Binder mutations and their predicted effects on a DUF2730 protein interface

The target is a DUF2730 domain-containing protein from Pseudomonadota.

Target sequence: MTPAEISQYLGLALAIIALLGHAKGYFSSGEKTLTTQVNQFKTDMTPRVEKAETKLIEYDRRIQALEGDFKHLPSKDDIHGLMLSVEVIRGELGKMSETHDGVKRAVSRIEGYLLDERPKP

Starting minibinder sequence: DKRELEKKLRKILREIRKKQKKLQAAQKKLKELIKDASDDDPVKSFKKIIKALRKIKKMNKELTSLQKKALKVVIELKEASA

Co-folded model of the target and the binder:
């Protein structure tokens, strides 16, 4: 995602929040909004975190298997196969950053509601 | 206590942000190690690569644990705000 695309997402989010801030019901229903946000967060993030925990256990086993295979004095073909496996695990671990980013953003949004802070430009 | 929970949540968010930055750097370093492996002693290069991969796995585990903590604190804050 480019810096320009990030700026567009932030601008859109701020515009949406500004429109909601014009509604008197937005302030009077602050607790209901927080409850909805926390329930949404729990429903969306809990299974993602649990899946990440399960995958990390699997990746630990796969890394241990790679170390064991390497111990047997690998040939060039064996090392090529091990390197392909490393690339797969690296890519899958890299994709976990989407979960980390999603949780961070959701928690930051809830923190903003609790502090009665307006979203920053 | 609501104020104490808010303070804890901010601390967790700060830790998450810090570790995500370190994870991004570790991912970049691992990509470079893999790229350079074809030019050097492949056995020595593989040892470096597997060590870096374990570091990234550990960092992901720590981040996942922090996220689980944040989820729990957010739920506790909802209860304290009710």
């Amino acid at each position: 995602m480019t810096p320009a695309e990030i700026s567009q997402y932030l601008g859109l989010a701020l515009a949406i929040i500004a429109l909601l801030g014009h509604a008197k019901g937005y302030f009077s229903s602050g607790e209901k909004t927080l409850t909805t946000q926390v329930n949404q967060f729990k429903t969306d993030m809990t299974p993602r975190v649990e899946k990440a925990e399960t995958k990390l256990i699997e990746y630990d086993r796969r890394i241990q298997a790679l170390e064991g295979d390497f111990k047997h004095l690998p040939s060039k073909d064996d090392i090529h196969g091990l390197m392909l496996s490393v690339e797969v695990i690296r890519g899958e671990l890299g994709k976990m950053s989407e979960t980390h980013d999603g949780v961070k953003r959701a928690v930051s949004r809830i923190e903003g509601y609790l502090l009665d802070e307006r979203p920053k430009p | 206590d609501k104020r104490e929970l808010e303070k804890k949540l901010r601390k967790i968010l700060r830790e998450i942000r810090k570790k995500q930055k370190k994870l991004q750097a570790a991912q970049k370093k691992l990509k470079e190690l893999i790229k350079d492996a074809s030019d050097d002693d492949p056995v020595k290069s593989f040892k470096k690569i597997i060590k870096a991969l374990r570091k990234i796995k550990k960092m992901n585990k720590e981040l996942t644990s922090l996220q689980k903590k944040a989820l729990k604190v957010v739920i506790e804050l909802k209860e304290a705000s009710a």

All structures and binding changes described here are computed predictions, not experimental observations.

1. Do I49L, R54L and L71W make the starting design a better or a worse binder? Result: A worse one, by prediction. Originally, binder I49 rests on target M83 and V86, binder R54 forms salt bridges with target D60 and E67, and binder L71 lies against target F41 and T46. The mutant cannot be placed reliably, so lost charge pairing is only one possible cause. The starting design remains the running best.

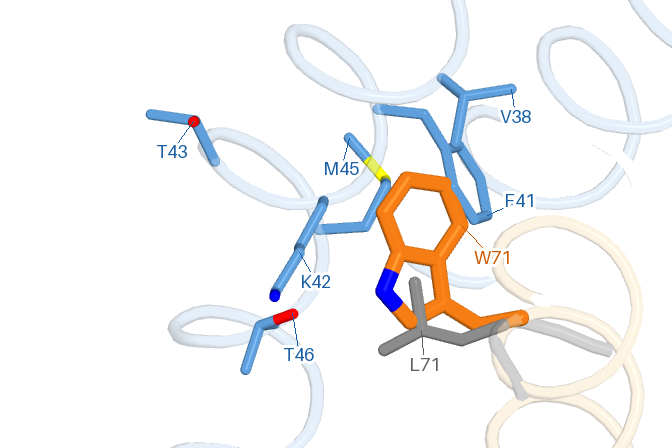
L71W overlaid on the earlier pose near target F41 and T46, with the old side chain gray, the new one orange and target residues blue. Only one of the repeated predictions is pictured each time, with dashes for its possible hydrogen bonds; the discussion ignores those that don't recur across predictions.

2. Do K2F and N60D make this a better binder? Result: No, a worse one is predicted. Binder K2 has no stable target partner, whereas N60 touches target L93 and M96 and hydrogen-bonds to H100. The new arrangement is uncertain. A charge beside those nonpolar residues could be costly, but neither mutation is tested alone.

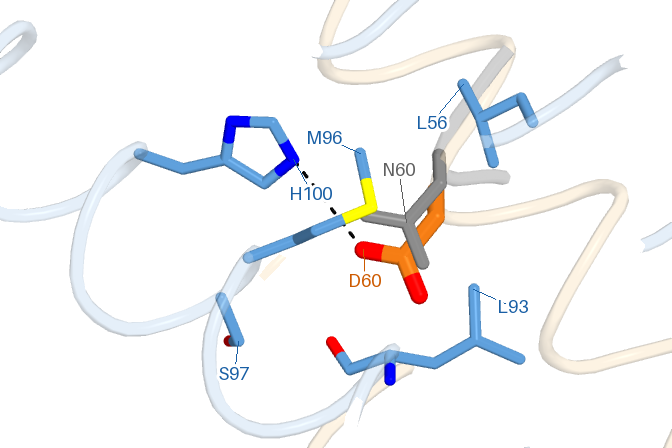
N60D beside target L93, M96 and H100.

3. Does F46W favour or disfavour binding to the target? Result: It disfavours predicted binding. Binder F46 sits among target F70, L82, M83 and V86. No dependable pose emerges with tryptophan, whose larger ring may not fit this hydrophobic patch.

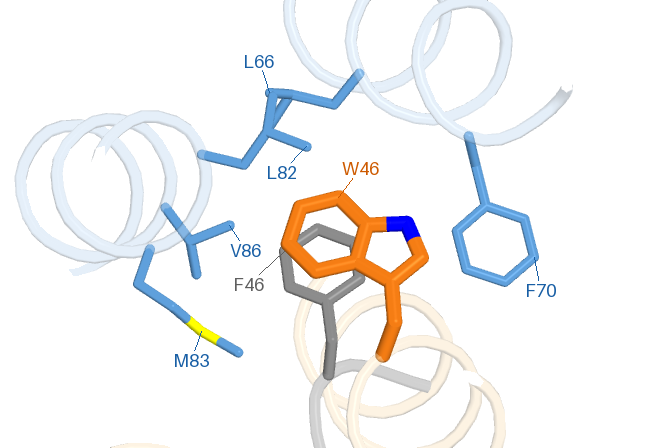
F46W among target F70, L82, M83 and V86.

4. Are I16A, L71A and A82L tolerated without loss of affinity? Result: No, predicted affinity falls. Binder I16 leans on target K104, and binder L71 on target F41 and T46, while the binder's terminal A82 makes no lasting contact. Alanine offers less packing surface, but the mutant's placement is unclear and no single mutation can be blamed.

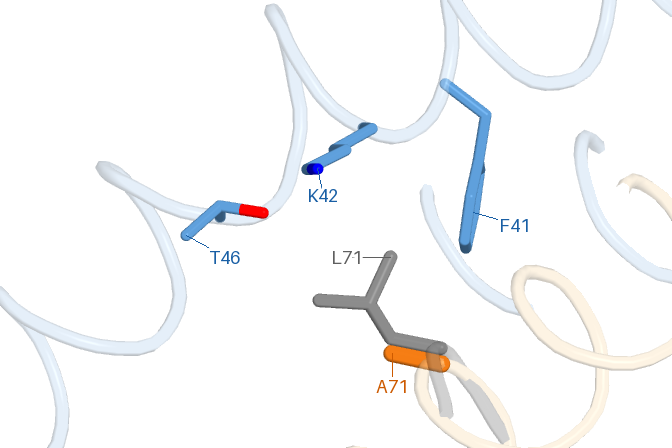
L71A overlaid on the earlier pose near target F41, K42 and T46.

5. Does K57F turn this into a better or a worse binder? Result: A far better binder, as modelled. Binder K57 lies against target L56, D60, I63 and L93, forming a salt bridge with D60. Phenylalanine gives up the bridge, keeps those neighbours and adds target Y59, suggesting that this largely hydrophobic site prefers a ring to a charge. Binder Q27 also gains hydrogen bonds to target R90. This design becomes the running best.

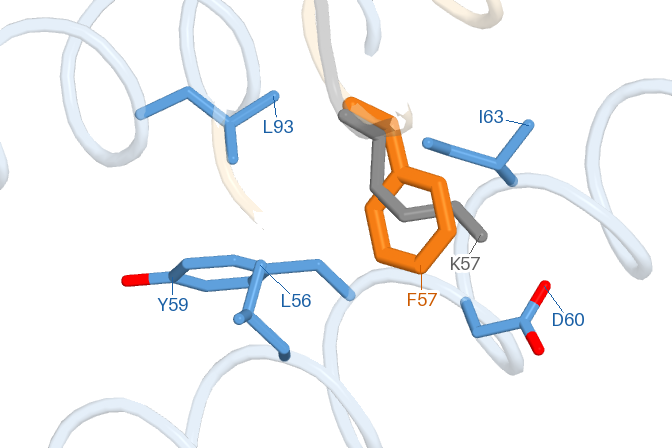
K57F among target L56, Y59, D60, I63 and L93.

6. Do L13M and L53N improve on the running best? Result: No, predicted binding is far worse. Binder L13 touches target K104, V107, S108 and E111, and binder L53 nestles among target I63, V86, I89 and R90. The mutant has no trustworthy pose. A polar amide in the greasy surroundings of position 53 is a plausible cause, although L13M may contribute.

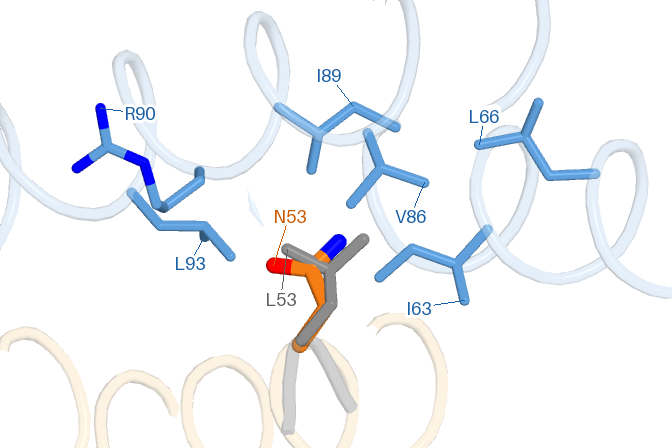
L53N among target I63, V86, I89 and R90.

7. Does F57I favour or disfavour binding? Result: It strongly disfavours computed binding. Isoleucine retains the ring's contacts with target Y59, I63 and L93 but loses L56 and D60, and binder Q27 loses its hydrogen bonds to target R90. Hydrophobicity alone seems insufficient, and the ring's reach or flat shape probably matters.

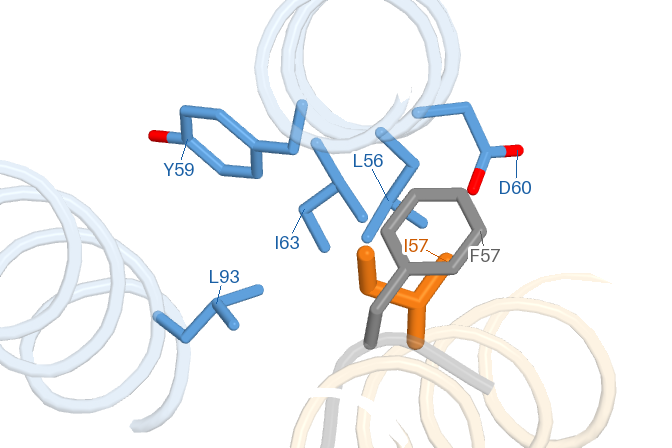
F57I among target L56, Y59, D60, I63 and L93.

8. Are L13F and F57E tolerated without loss of affinity? Result: No, expected affinity drops sharply. Binder F13 keeps target V107 and E111 but loses K104 and S108. Binder E57 loses target L56, Y59 and L93 and puts a negative charge beside target D60. Repulsion and lost packing could explain the drop, though the two mutations' effects cannot be separated.

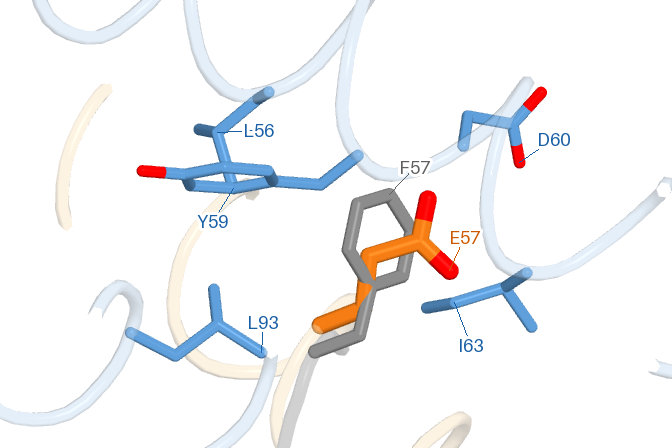
F57E near target L56, D60 and I63.

9. Does L13N give a better or a worse binder? Result: Neither; predicted binding stays comparable. Asparagine still touches target V107, loses K104, and replaces leucine's packing against S108 and E111 with hydrogen bonds. Binder R10 loses its salt bridge to target E111. Gains and losses may cancel, and the running best is unchanged.

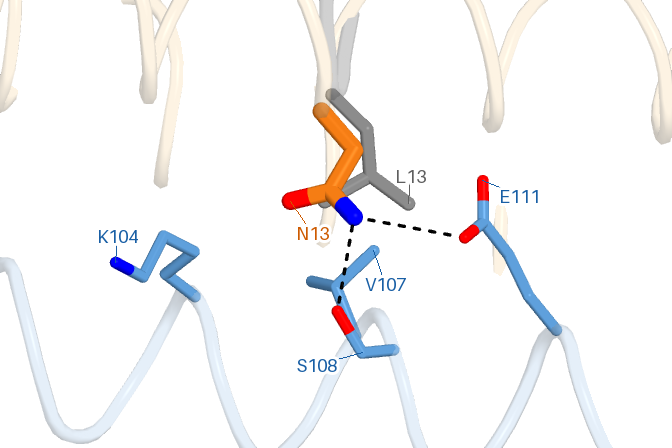
L13N beside target V107, S108 and E111.

10. Do L13N, Q24K and L71G together make a better binder? Result: Yes, they are predicted to. Binder N13 trades leucine's packing for a hydrogen bond to target E111, and position 24 has no steady partner before or after. Binder G71 only grazes target F41 and loses T46. Elsewhere, binder Q67 regains a hydrogen bond to the backbone of target H100, and binder L77 again meets target L114. Since L13N alone is neutral, the other mutations or the combination presumably matter, but the contacts offer no clear explanation. All three join K57F in the running best.

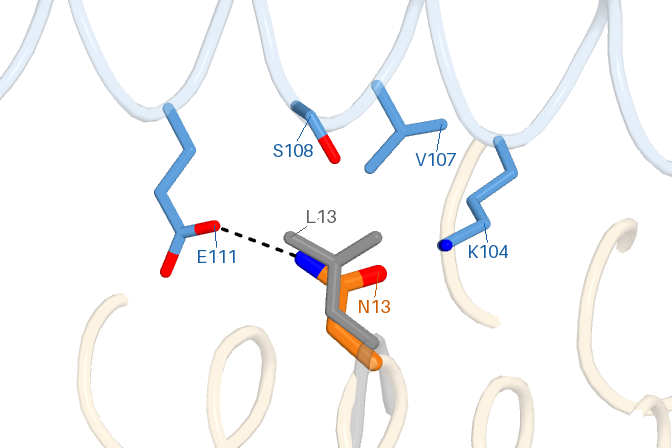
L13N with target K104, V107, S108 and E111.

11. Do E6K, Q20N and I75Q favour or disfavour binding? Result: They do neither, by prediction. Binder position 6 exchanges a salt bridge with target R118 for contact with L114. Position 20 swaps a hydrogen bond to target D101 for packing against H100, and binder Q75 adds a hydrogen bond to its existing neighbour, target K42. These trades appear to balance, and none is carried forward.

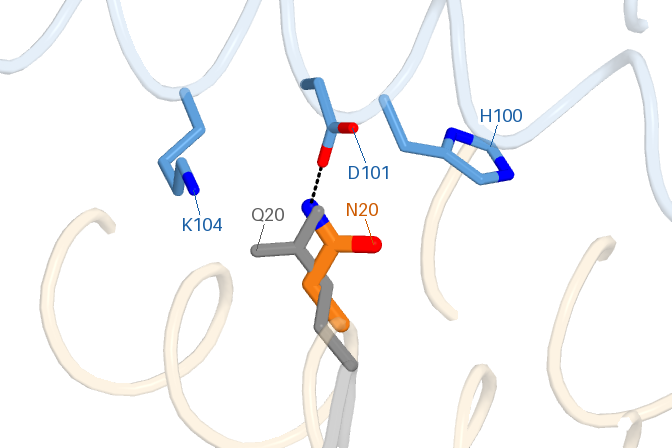
Q20N near target H100, D101 and K104.

12. Is P42L tolerated without loss of affinity? Result: Yes, with modelled affinity about unchanged. Binder P42 touches target I79, and leucine also reaches target K76 and H80. Extra contact at this end of the helix apparently adds little, and the running best keeps proline.

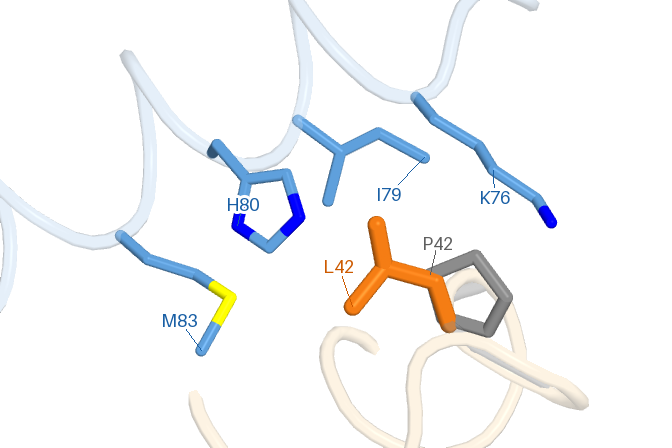
P42L beside target K76, I79 and H80.

13. Do R3W and E6Y produce a better or a worse binder? Result: Neither; computed binding is similar. Binder W3 lies against target R118, removing a pairing of like charges. Binder Y6 gives up the salt bridge to that arginine and rests on target E111 and L114. One change may offset the other, and neither is kept.

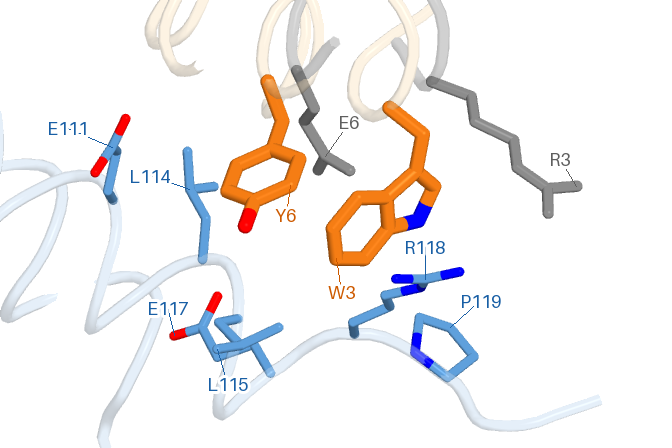
E6Y and R3W near target E111, L114 and R118.

14. Do I49L and I50T make this a better binder? Result: No, a far worse one is predicted. Binder I49 sits against target M83 and V86, which leucine only brushes. Binder I50 contacts target L66 and E67, whereas the smaller, more polar threonine loses both and scarcely reaches V86. Looser hydrophobic packing probably explains the loss, with each mutation's share unknown.

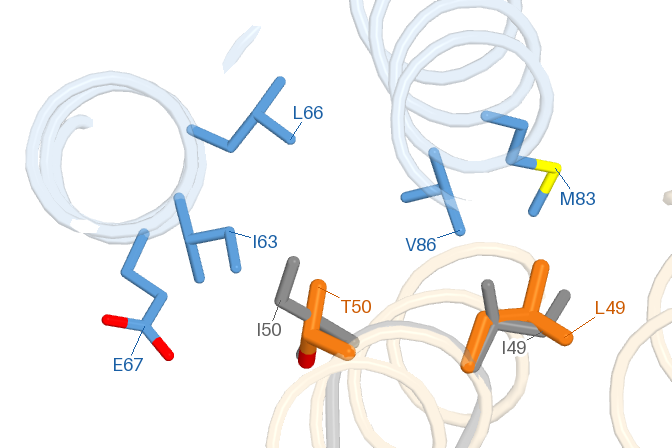
I50T and I49L near target L66, E67, M83 and V86.

15. Do Q20N and V74L favour or disfavour binding? Result: They favour predicted binding. Binder N20 preserves the hydrogen bond to target D101. Binder L74 keeps target I110 and exchanges V107 for V38 and F41, while binder K24 gains a salt bridge to target D101. Leucine's longer reach may suit this nonpolar patch, though V74L is not tested alone. Both mutations enter the running best.

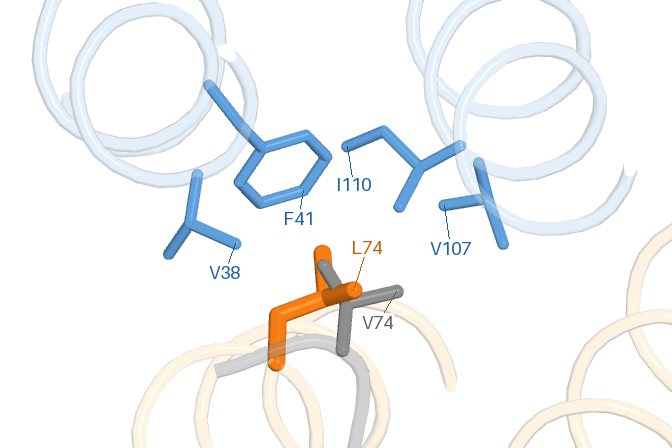
V74L among target V38, F41, V107 and I110.

16. Are E6F, L9A and R54D tolerated without loss of affinity? Result: No, a large loss is predicted. Beforehand, binder E6 pairs with target R118, binder L9 touches target V107, and binder R54 pairs with target D60 and E67. Aspartate could repel those two acidic residues, but with three mutations and no reliable pose, the cause remains uncertain.

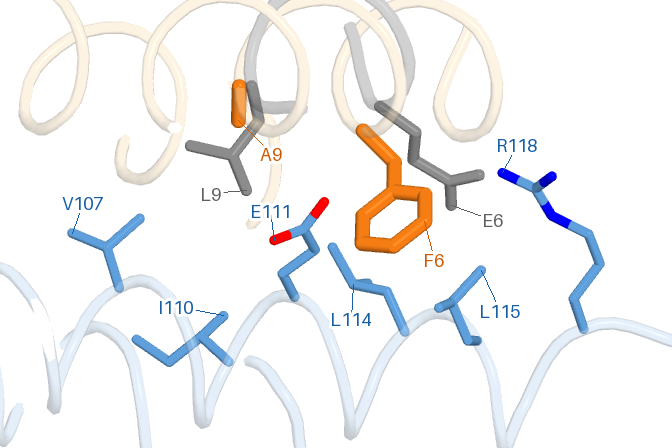
E6F and L9A overlaid on the earlier pose near target V107, L114 and R118.

The overall best is design 15, which carries L13N, Q20N, Q24K, K57F, L71G and V74L. It is predicted to bind far better than the starting design, with a confidently modelled interface.

Final sequence: DKRELEKKLRKINREIRKKNKKLKAAQKKLKELIKDASDDDPVKSFKKIIKALRKIFKMNKELTSLQKKAGKVLIELKEASA

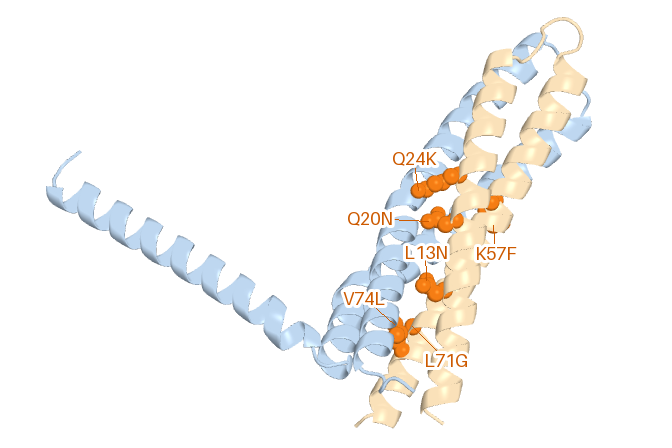
The whole final complex, with the target pale blue, the binder pale orange and side chains that differ from the start as orange spheres.

Against this target, the predictions favour a closely fitted hydrophobic face on the binder's second helix. The clearest preferences are phenylalanine at 57, against target L56, D60 and I63, and phenylalanine over tryptophan at 46, against target F70, L82, M83 and V86. Combined mutations suggest keeping binder I49, I50 and L53, with leucine at 74 reaching target V38 and F41.

Around that face, the predictions more tentatively favour a positive binder R54 facing target D60 and E67, a neutral binder N60 bonding to target H100, and an amide at 20 bonding to target D101. Binder position 13 accepts leucine or asparagine, 42 accepts proline or leucine, and 71 can be glycine in the combination tested. The changes to avoid are replacing the ring at 57, enlarging the one at 46 and, less certainly, putting polar side chains at 50 or 53 or acidic ones at 54, 57 or 60.